# Mutating a nanobody against ribonuclease VapC

The target, ribonuclease VapC: MRALLDVNVLIALLDAAHIHHRAAHHWLAQQSDGWATCPITVNGCLRILSQPGYPGALPIADIAGRLTDATDSRSHAFWPDSLDLLHNNSLDWTKVIGHRQITDVYLLALAVDHDGCFATFDRRIQHKVLHSAREEHLIMIPGR

The starting nanobody, numbered sequentially along its chain: EVQLVESGGGLVQAGGSLRLSCVASGIKLSNRMLAWYRQPPGNERDWVATIHYGQTGPADSVKGRFTVSRDNAKNTLYLQMNSLEPEDTATYYCWDLHDLIWGQGTLVTVSS

The predicted pose of the binder on its target:
Amino acid sequence: MRALLDVNVLIALLDAAHIHHRAAHHWLAQQSDGWATCPITVNGCLRILSQPGYPGALPIADIAGRLTDATDSRSHAFWPDSLDLLHNNSLDWTKVIGHRQITDVYLLALAVDHDGCFATFDRRIQHKVLHSAREEHLIMIPGR
Amino acid sequence: EVQLVESGGGLVQAGGSLRLSCVASGIKLSNRMLAWYRQPPGNERDWVATIHYGQTGPADSVKGRFTVSRDNAKNTLYLQMNSLEPEDTATYYCWDLHDLIWGQGTLVTVSS
């Protein structure tokens, strides 16, 4: 399955000095189907890496150029934001118990819609929030 | 037709140095995320160092001893290995994010 990379995985992958760089890089190097981004993950990556407090922060234009080059590759796919969570018949809102889960639920749903998986460092959600999701659609990358 | 070819491996005494090369054909390396991995005998491949543009990131186990660099004119990735120890004995591979391809590897043996 092609993996939609959560913002925290994408940041770790693109920053060779990141404490989780090995985990992100090693995991992706074991994959054969490639990786994906969407507008939410691209925007999140650009915002975090350009923050003045980010260690070794770069001008936004430089970060955008690097992400453009990384995503201009045969291993990458872009997935448009195509889902309306409020009208998604597969989503069980009773299983969404924390505000921090909402974006992860969307990213999982987007990945399932593309027959892919959502790869993240965070254990914020279970796949059962979506009736259409199976265990293999949600990948928890060990941070170590 | 896209190929990564490692070279420069061999037998070296502990405390010695080697420079590994990874030459690419069919692609240009200049803007790619590239990495070195190593596979010790009987173990899984493990990450050694990444280069992305001018930023490099060595694994903690090799920090200060190994340096990754790139020569865009020669389309070559390098791994400079200093202060080698028997634990560094492995087959070393280069890897490319853009095509998800591996080289064939070059064996480094560090004798005590």

All structures and binding effects described here are computational predictions, with no experimental measurements behind them.

## N31M

The first candidate changes N31 in the binder's CDR1, which rests against the target's D69. Predicted binding is reduced, so the starting design stays. Methionine keeps the contact and adds no other, and its nonpolar side chain is probably a poorer neighbor for a carboxylate than the amide is.

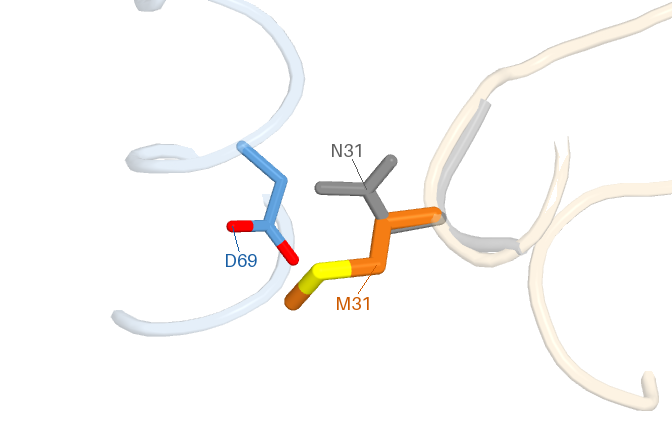
Position 31 in N31M, with the old side chain in gray, the new one in orange and the target's D69 in blue. In every panel, a dashed line is a polar contact in that particular model; some don't hold up in repeat predictions, and the text doesn't count them.

## Y53N

In CDR2, Y53 lies against the target's R66 and hydrogen-bonds to D69. With asparagine here, predicted binding is improved, and this becomes the best design so far.

N53 keeps both interactions. The binder's Q55 now also packs against and hydrogen-bonds to R66, while its H98 gains a hydrogen bond to the target's D72 backbone. Removing the ring may let the loop settle closer.

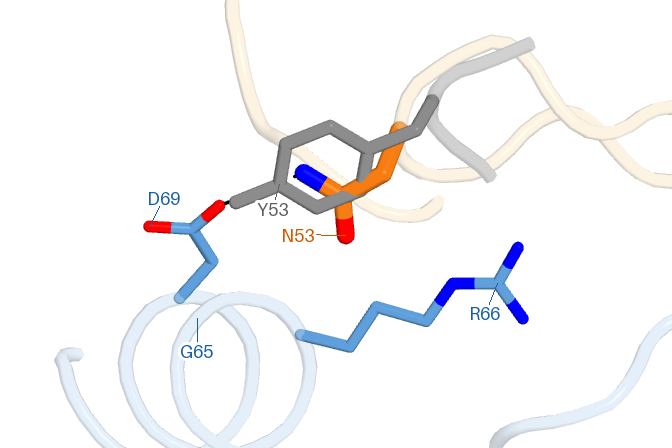
Y53N beside the target's G65, R66 and D69.

## L97N

L97 in CDR3 packs against the target's L28 and W35, and its backbone hydrogen-bonds to S75. The mutation leaves predicted binding greatly reduced and is dropped. No reliable bound structure emerges, but the likely problem is a polar amide facing a hydrophobic patch that offers it few hydrogen-bond partners.

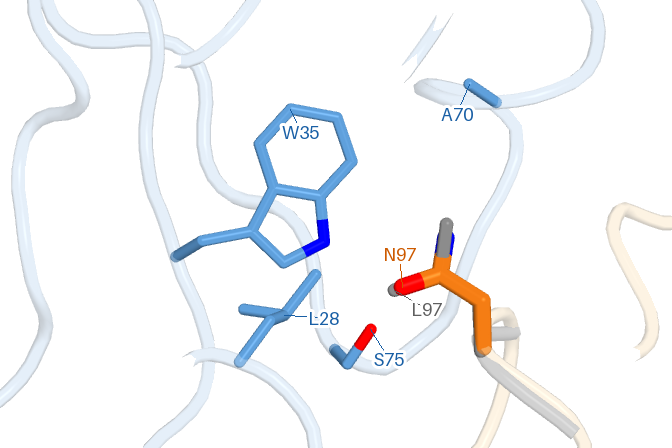
L97N with the target's L28, W35, A70 and S75.

## L100I

Further along CDR3, L100 touches the target's S75. Swapping it for its isomer sharply reduces predicted binding, and leucine stays. The complex cannot be modelled with confidence, and one modest contact hardly explains so large an effect. Isoleucine branches next to the backbone, which may disturb the loop's shape.

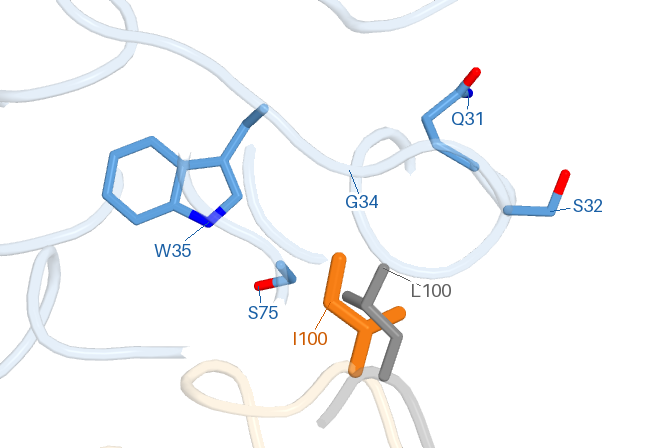
L100I with the target's Q31, S32, G34, W35 and S75.

## T50Y

T50 in CDR2 sits against the target's H21 and hydrogen-bonds to it. Predicted binding is heavily reduced with tyrosine, which is not kept. There is no trustworthy model of the complex, though a large ring plausibly cannot fit where threonine already meets the target.

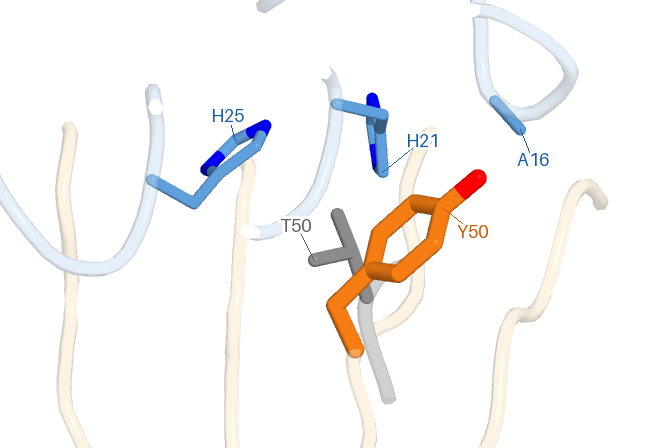
T50Y with the target's A16, H21 and H25.

## N31Y+M33V

Two CDR1 residues change together: N31, which now only grazes the target's D69, and M33, which packs against L13 and L14. The pair greatly reduces predicted binding and is discarded.

The nanobody can no longer be placed with any certainty. Valine may be too short to reach the leucines, or tyrosine too bulky beside D69, but this candidate cannot separate the two.

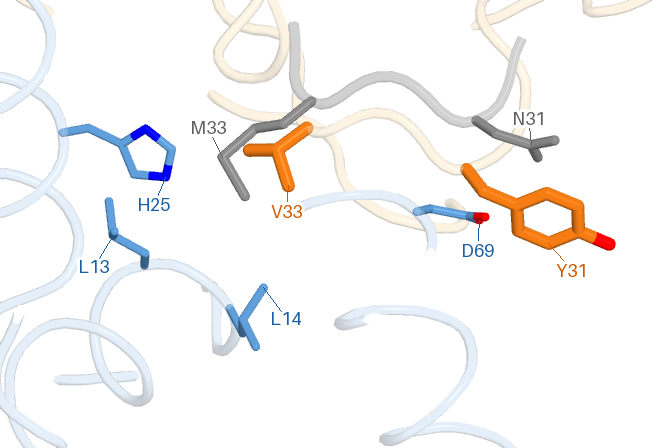
N31Y+M33V with the target's L13, L14, H25 and D69.

## N31R+L100M

This candidate pairs a mutation at N31, still at the fringe of the target's D69, with one at L100, which contacts S75. Predicted binding is improved, making Y53N+N31R+L100M the best design so far.

R31 packs against D69 and forms a salt bridge with it. M100 keeps S75 and also reaches the target's L28, Q31 and G34, probably because an unbranched, flexible chain can follow that surface. Either mutation, or both, could account for the gain.

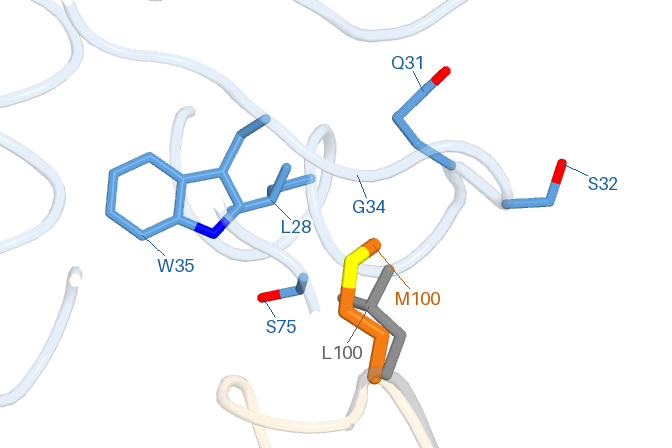
L100M with the target's L28, Q31, S32, G34, W35 and S75.

## R31K

Lysine now replaces the CDR1 arginine that forms the salt bridge with the target's D69. Predicted binding is essentially unchanged, and R31 is retained.

K31 touches D69 without the bridge. Elsewhere, the binder's R45 gains a backbone hydrogen bond to the target's H26, and Q55 stops packing against R66. The bridge itself therefore seems dispensable, although a positive charge near D69 may still help.

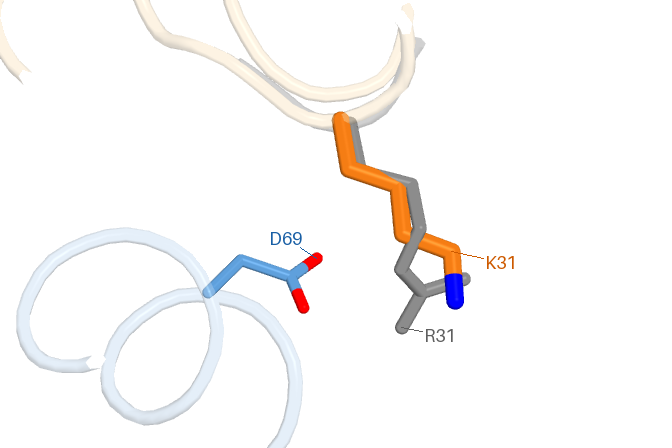
R31K beside the target's D69.

## G57H+L97F

G57 in CDR2 just brushes the target's A16, while L97 in CDR3 contacts L28, W35 and S75. With both enlarged, predicted binding is much reduced, and neither mutation is carried forward.

Locally, the contacts look attractive. H57 packs against A16 and hydrogen-bonds to its backbone, and F97 touches the target's L13, L28, W35 and A70. But the backbone bond from position 97 to S75 is gone, as are the hydrogen bonds from the binder's N53 to D69 and from Q55 to D15 and A16. The added bulk may shift the nanobody off its polar contacts, though which mutation is responsible is unclear.

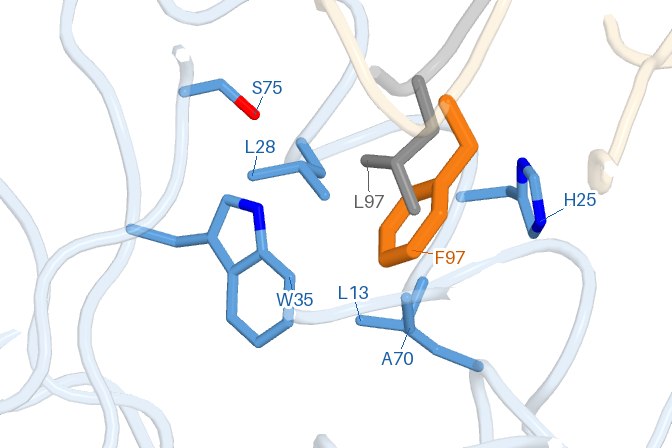
L97F with the target's L13, H25, L28, W35, A70 and S75.

## D99A

D99 in CDR3 forms a salt bridge with the target's R74. Cutting it back to alanine reduces predicted binding severely, so the aspartate stays. No dependable binding mode is found. Losing the charge pair is the simplest explanation, although aspartate may also help shape the loop.

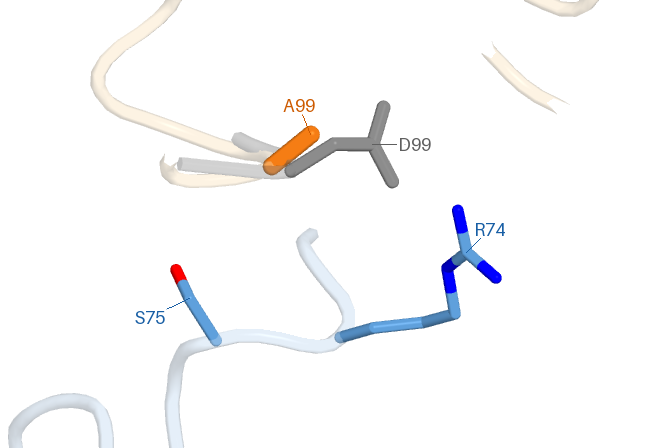
D99A with the target's R74 and S75.

## T56I

The CDR2 residue T56 makes only glancing contact with the target's A16. Isoleucine brings a large reduction in predicted binding and is set aside. The bound structure is too uncertain to interpret, and the old contact does not explain the loss. Threonine's hydroxyl or smaller size might matter to the loop itself.

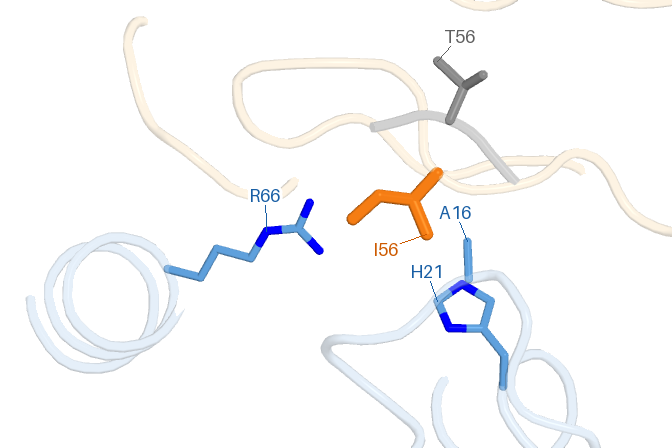
T56I with the target's A16, H21 and R66.

## Q55Y

Q55 in CDR2 packs against the target's D15, A16 and R66, hydrogen-bonding to D15, R66 and the A16 backbone. For the tyrosine candidate, predicted binding is strongly reduced, and glutamine remains.

Y55 touches the same residues but makes none of those hydrogen bonds, and the binder's M33 loses contact with the target's L13. This site appears to need a flexible amide that can donate and accept hydrogen bonds at once.

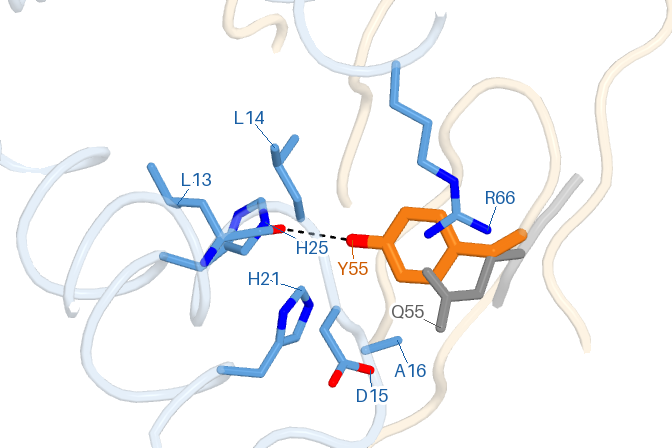
Q55Y with the target's L13, L14, D15, A16, H21, H25 and R66.

## T50S

Serine removes a methyl group from T50, which in the best design so far packs against the target's A16 and H21 and hydrogen-bonds to H21. The result is reduced predicted binding, so threonine is kept.

S50 preserves the hydrogen bond but trades its packing partners for the target's H25. The binder's framework residue Y37 also loses its packing and a hydrogen bond with H25. Taken with T50Y, this suggests a snug site that threonine fills well.

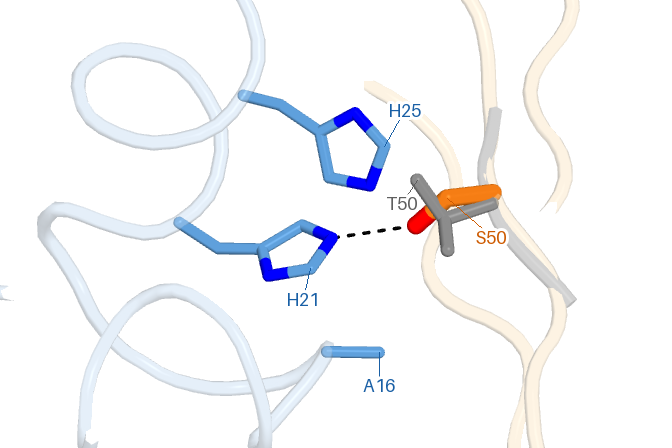
T50S with the target's A16, H21 and H25.

## M33I

M33 in CDR1 now rests on the target's L13. Changing it to isoleucine reduces predicted binding, and the mutation is not adopted.

I33 contacts the target's A70 instead. The binder's H52 gains a hydrogen bond to D69, but Q55 loses those to D15 and A16, and Y37 loses one to H25. Methionine's reach probably helps seat the nanobody, which would also fit the result for N31Y+M33V.

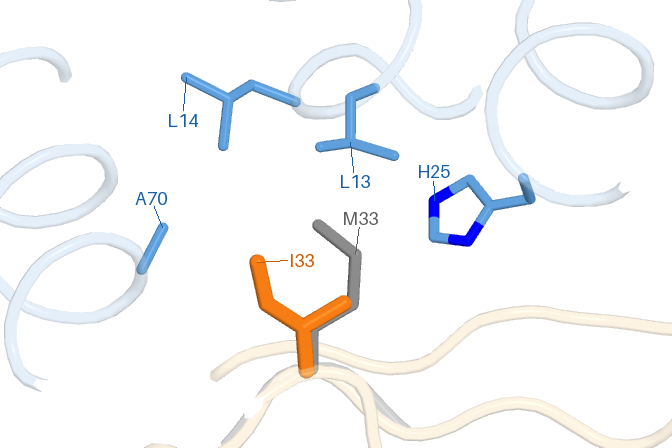
M33I with the target's L13, L14, H25 and A70.

## H52I

H52 in CDR2 packs against the target's R66. Isoleucine gives improved predicted binding, and the mutation is carried forward.

I52 keeps R66 and adds the target's L14 and A16, nonpolar neighbors that likely suit an aliphatic chain better than an imidazole. The binder's R32 takes over from H98 in hydrogen-bonding to the D72 backbone, R45 gains a backbone bond to H26, and N53 loses its bond to D69.

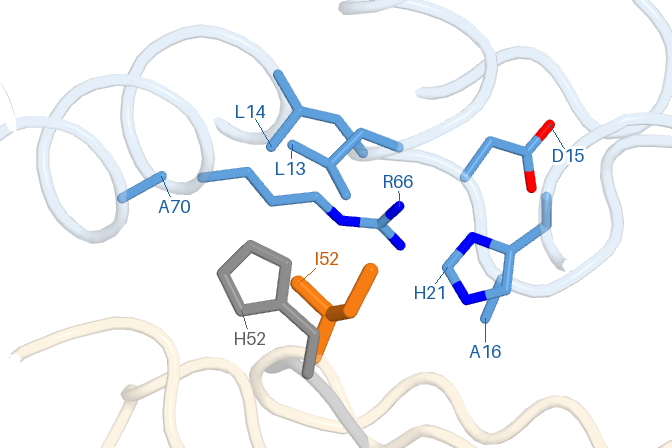
H52I with the target's L13, L14, D15, A16, H21, R66 and A70.

## The final design

The best design overall is N31R+H52I+Y53N+L100M. Its predicted binding is greatly improved over the start, and its interface is modelled with confidence.

Final sequence: EVQLVESGGGLVQAGGSLRLSCVASGIKLSRRMLAWYRQPPGNERDWVATIINGQTGPADSVKGRFTVSRDNAKNTLYLQMNSLEPEDTATYYCWDLHDMIWGQGTLVTVSS

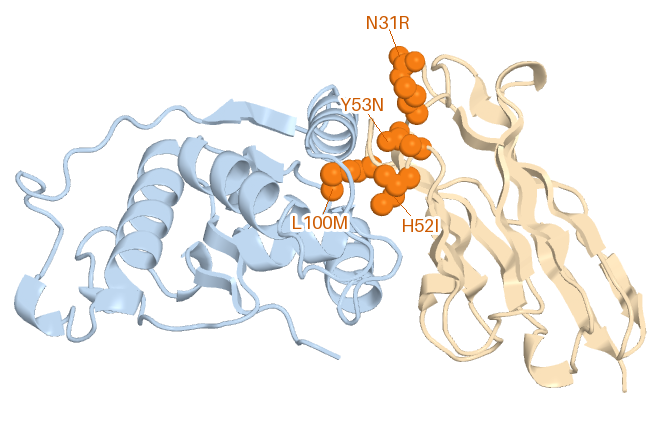
The final complex, with the target in pale blue, the binder in pale orange and the side chains that differ from the start as orange spheres.

## What VapC wants from a binder

The predictions favor hydrophobic side chains of the right shape at three binder positions: methionine at 33 against the target's L13, isoleucine at 52 against L14 and A16, and leucine at 97 against W35 and A70. Methionine at 100 and arginine at 31 are favored as a pair, and lysine serves about as well at 31.

Among polar residues, the models favor the binder's Q55 for the target's D15, A16 and R66, T50 for H21, and D99 for R74. Asparagine does better than tyrosine at 53, and threonine better than isoleucine at 56. Other contacts are present but untested by mutation: the binder's Y37, R45, D46, W47, W95 and W102 line the target's H21 to A29 helix, and H98 pairs its backbone with R74 and S75.

The predictions argue against aromatic rings at binder positions 50 and 55, shrinking 50, isoleucine at 33 or 100, methionine at 31, a polar residue at 97, and removing the charge at 99. Extra packing is favored only with care, since the candidates that lose the hydrogen bonds from position 55 to the target's D15 and A16 all have reduced predicted binding.